Q: A tryptophan beside a cluster of acidic residues marks this site on the target, oligoribonuclease (mitochondrial-like isoform X3) from Protostomia.

The target sequence is MKDKILQEDIKTKPSSRLVWIDLEMTGLDVDKERIIEIACVVTEEDLTVVDKCPSIIIHQDDELLNQMSDWCVEHHGESGLTNAVKQSKITTEEAEQMVLEFLLKHTTPGTCPLAGNSVGMDKRFIDKYMPRLSQHLHYRIVDVSTVKELCRRWYPEAFNMAPKKKLSHRALDDILESLDELKYYQSVIFK

The starting 90-residue minibinder is GVEELYRAAEELIAYMKSQRDADVRSYGWSIEWNMAKMTNPIEIAKMILWRLYKAMKKTNDPEIRKTLDKYFKIFRKILKEEEAKAAANQ

What kind of evidence is there?

A: All structures and outcomes here are computed, and none is confirmed by experiment. Each trial alters the parent, meaning the best design so far.

Q: Binder K54, in helix 3, forms salt bridges with target E24 and D174. What would you expect from K54R?

A: Expect weaker binding, likely, with no reliable placement on the target. Arginine keeps the charge, so lysine's slimmer tip may matter too.

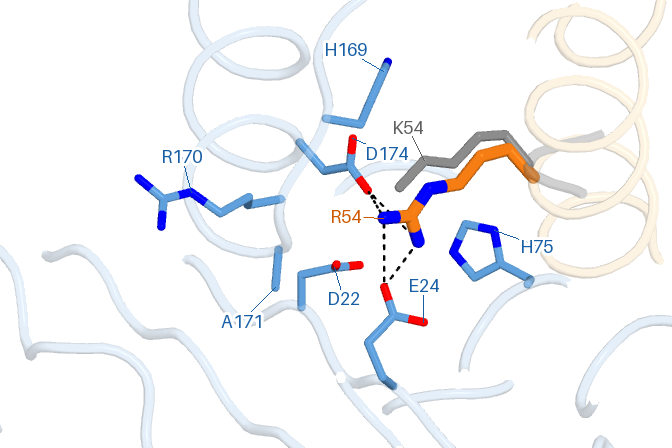
K54R near target E24 and D174, with the old side chain gray, the new one orange and target residues blue. Here and below, any dashes link polar atoms that lie close in one sampled model; a bond that most other predictions lack is treated as absent in the text.

Q: In binder helix 2, R25 lies against target R152 and F159, while S30 hydrogen-bonds to the target's K165 backbone. With R25P and S30E, is binding tightened or loosened?

A: Loosened, by the look of the prediction, and the binding position is uncertain. Proline may disturb the helix, but either swap could be responsible.

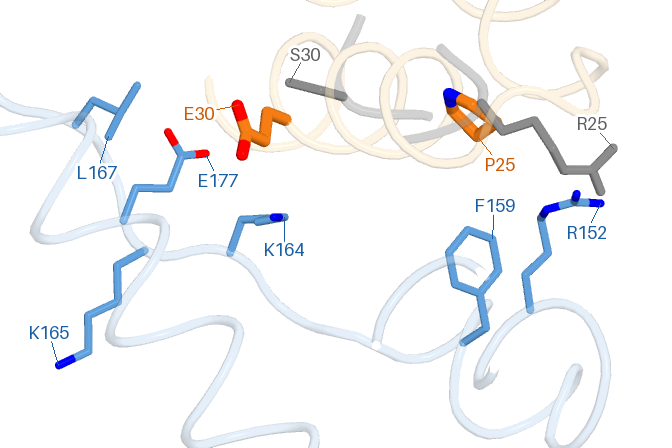
R25P and S30E near target R152, F159 and K165.

Q: Binder K57 pairs with target D22 and E24 and hydrogen-bonds to the L23 backbone. Would K57D strengthen the grip?

A: No, the predicted grip is far weaker, with no dependable arrangement. Those target acids probably repel aspartate.

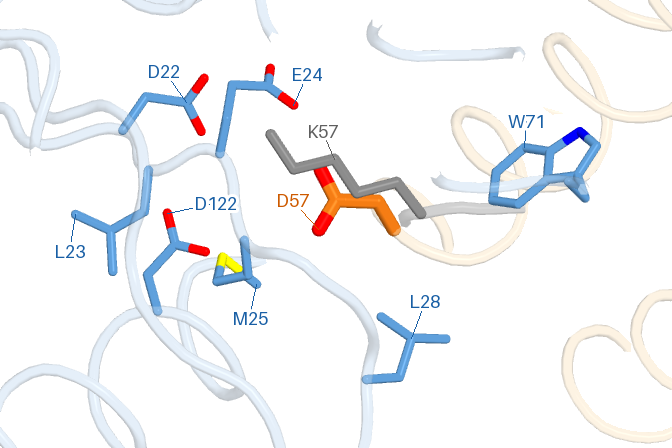
K57D near target D22, L23 and E24.

Q: Binder A22 nestles against target K148, E149 and F159, and binder K46 grazes target E78. Give me a call on A22W with K46R: keep, cut, or indifferent?

A: Cut; modelled binding worsens greatly, leaving the contacts unclear. Tryptophan may overfill alanine's space, though this pairing cannot isolate that.

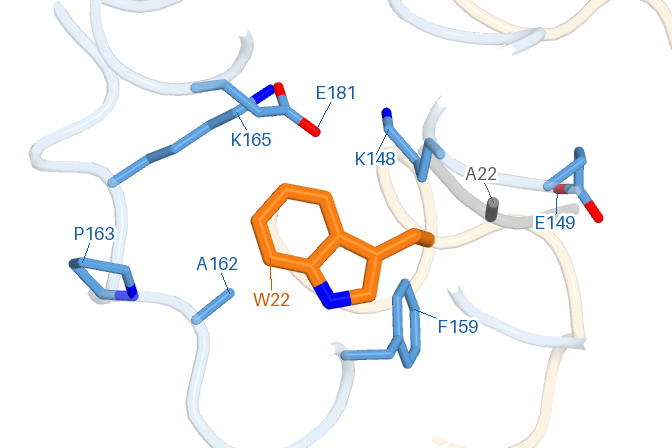
A22W near target K148, E149 and F159.

Q: What would you expect from A22R alone, against those same target residues?

A: Expect much weaker binding, without a convincing fit. Both large replacements point toward limited room here.

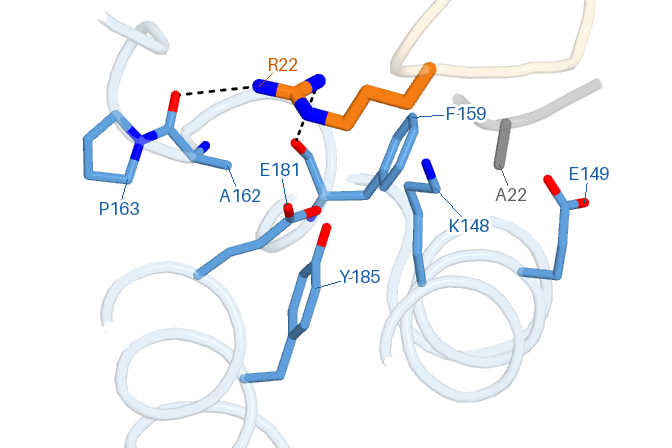
A22R near target K148, E149 and F159.

Q: Binder Y53 hydrogen-bonds to target E24 and rests against W71, H75 and H76. Does Y53E, plus K54H at the neighboring acid-paired lysine, tighten or loosen binding?

A: It loosens it sharply in the prediction, and no clear binding position emerges. Lost aromatic contact and a less positive charge facing the acids could both contribute.

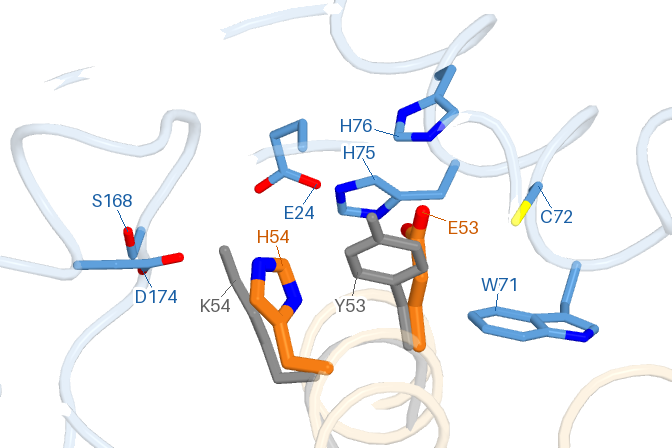
Y53E and K54H laid onto the parent's pose, near target E24, W71, H75 and D174.

Q: Binder F72, in helix 4, leans on target W71 and E74. Would F72K strengthen the grip?

A: No, the computed grip weakens greatly, and the placement is unreliable. Lysine is probably a poor substitute for a ring against the target's tryptophan.

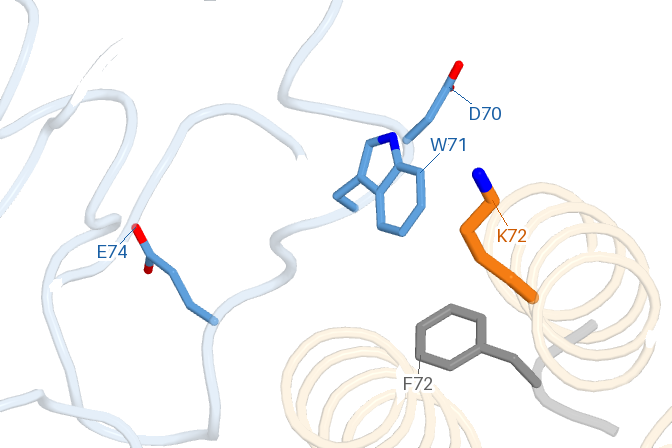
F72K near target D70, W71 and E74.

Q: Back to binder K54 and its target partners E24 and D174. Is K54E a keep, a cut, or indifferent?

A: Cut; predicted binding is far worse, with no trustworthy complex. Reversing the charge likely turns attraction into repulsion.

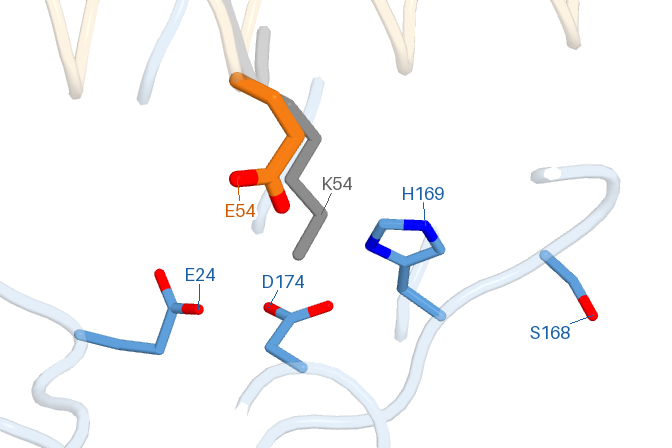
K54E near target E24 and D174.

Q: Binder R20, in a loop, hydrogen-bonds through its backbone to target R152, and binder K80 just brushes target E74. What would you expect from R20K with K80E?

A: Expect much weaker binding and an unresolved fit. The old contacts don't explain so large a loss.

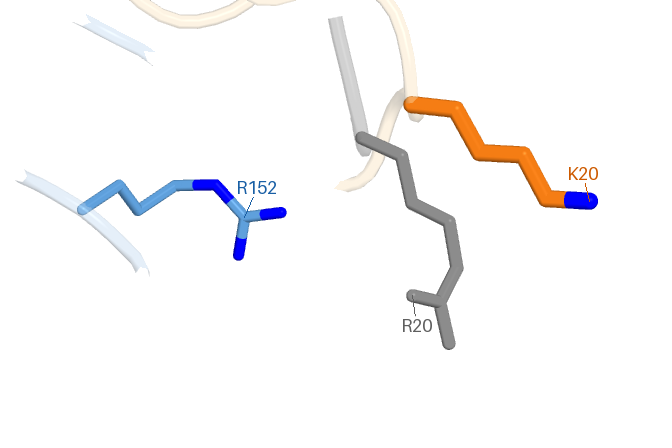
R20K near target R152.

Q: Binder W29, in helix 2, rests on target K164. With W29Q, is binding tightened or loosened?

A: Tightened, by the look of the model, so this becomes the parent. Q29 still touches target K164 and adds a hydrogen bond to target N160. An amide seems to suit this polar spot better.

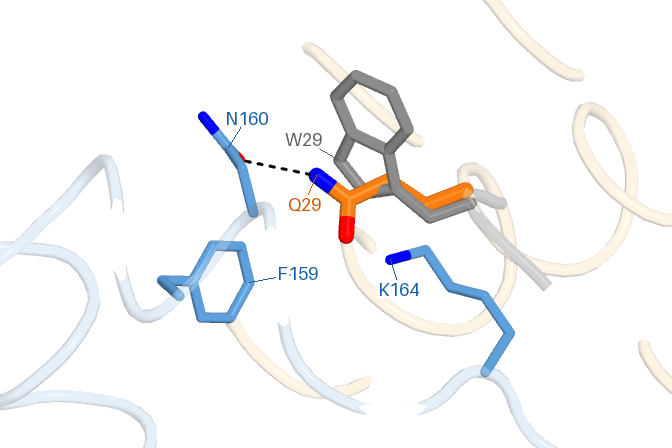
W29Q near target N160 and K164.

Q: Would K54Q with K80A strengthen the grip? The first binder lysine bridges to target E24 and D174, and the second skims target E74.

A: No, the predicted grip weakens. Q54 hardly reaches those acids, A80 has no consistent partner, and binder W50 loses contact with target S79 and L167. The missing salt bridges are the likely cause, consistent with every other replacement of K54 faring worse, though K80A may contribute.

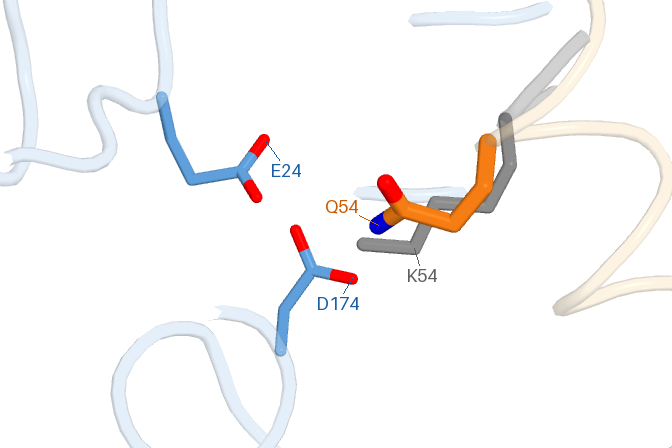
K54Q near target E24 and D174.

Q: Binder W33 also lies on target K164. Your call on W33D: keep, cut, or indifferent?

A: Cut; computed binding worsens greatly. D33 makes a salt bridge with K164, but the binder shifts, and its A22 and D23 lose their hydrogen bonds to target E149 and S145 respectively. The ring may help seat helix 2 in a way a charge pair cannot.

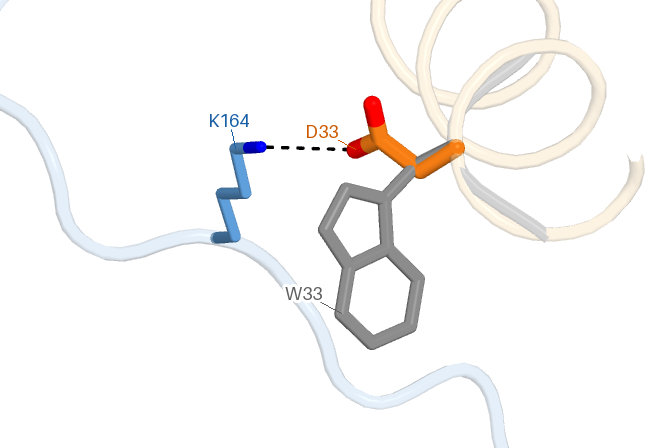
W33D near target K164, with the parent laid onto the new pose.

Q: Binder R25 touches target F159 and R152, close to the latter's positive charge. What would you expect from R25I?

A: Expect stronger binding, probably; R25I joins W29Q in the parent. I25 keeps the F159 contact. Binder S26 gains a hydrogen bond to target K148 and binder K58 a salt bridge to target D122, while binder R20 and W50 lose hydrogen bonds. Isoleucine plausibly removes repulsion while suiting a helix better than proline does.

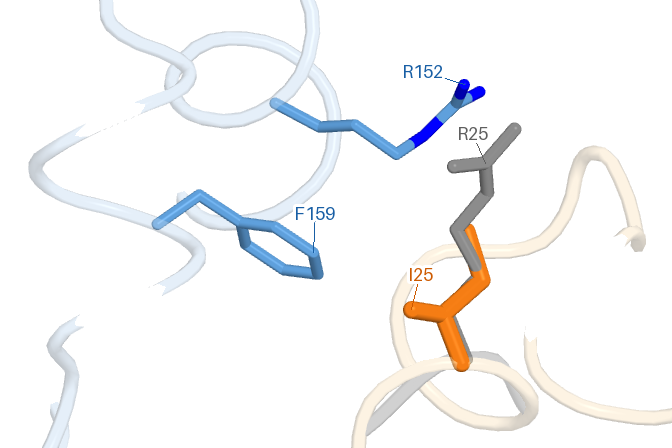
R25I near target R152 and F159.

Q: Binder W50 sits against target H75 and H169. Binder R51 hydrogen-bonds to the target backbone at K165 and K166 and touches L167. With W50R and R51A, is binding tightened or loosened?

A: Tightened, going by the prediction, and both enter the parent. R50 retains the histidine contacts and hydrogen-bonds to the target's L167 backbone. A51 still touches L167 but gives up the backbone bonds. Binder D23 gains a hydrogen bond to target N117, while binder K54 and K58 lose their bridges to target E24 and D122 respectively. The pair may fit this target loop better, but neither swap can be credited alone.

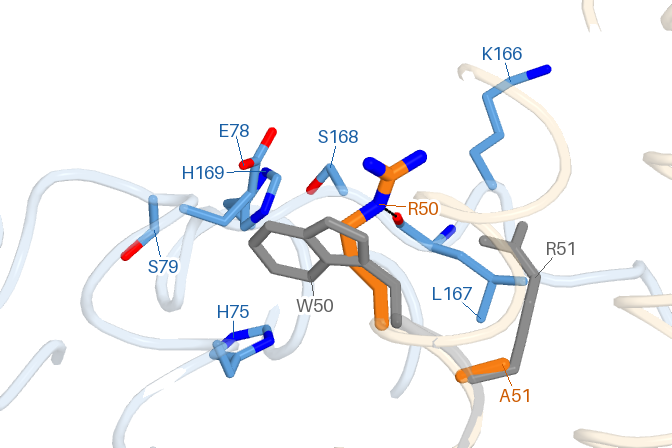
W50R and R51A near target H75, K166, L167 and H169.

Q: Binder W33 contacts target K164, and binder M56 contacts target W71. Would W33Y with M56Y strengthen the grip?

A: No, predicted binding stays roughly where it is, so the parent stands. Y33 keeps K164, and Y56 reaches target L28 as well as W71. More of the binder meets W71, but contacts with target R152, H76 and N117 are lost, so gains and losses may cancel.

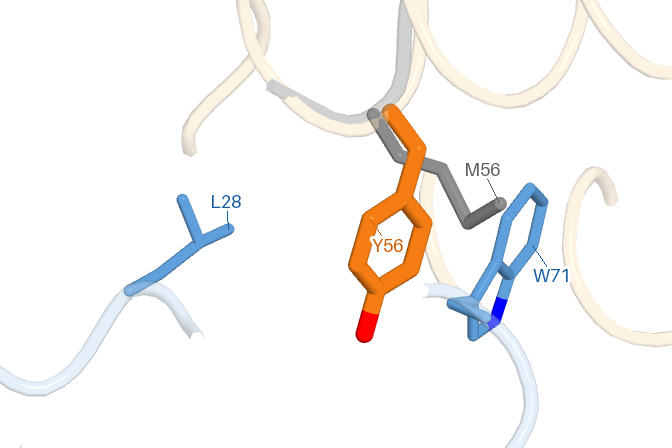
M56Y near target L28 and W71.

Q: Which design comes out best overall?

A: The one carrying R25I, W29Q, W50R and R51A, which is predicted to bind far better than the start.

Its sequence is GVEELYRAAEELIAYMKSQRDADVISYGQSIEWNMAKMTNPIEIAKMILRALYKAMKKTNDPEIRKTLDKYFKIFRKILKEEEAKAAANQ

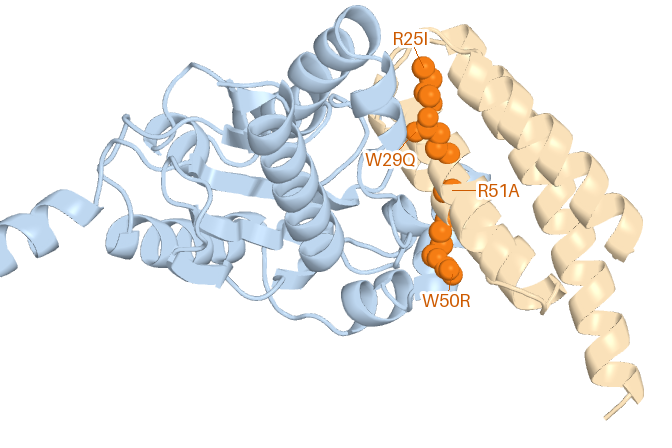
The whole final complex, with the target pale blue, the binder pale orange and the side chains of R25I, W29Q, W50R and R51A as orange spheres.

Q: So what does this target want from a binder?

A: The predictions favor lysines at binder positions 54, 57 and 58, facing the target's acidic D22, E24 and D174. Around target W71 they favor the binder's aromatic Y53 and F72, with M56 alongside. Binder R50 and A51 together suit the target loop around L167.

On binder helix 2, they favor a small residue at 22, a nonpolar isoleucine at 25 against target F159, a polar amide at 29 to reach target N160, and an aromatic ring at 33 against target K164.

They argue against acids facing the acidic cluster, bulk at binder position 22, charged replacements for the binder's rings at 33 and 72, and replacing binder K54, even with arginine.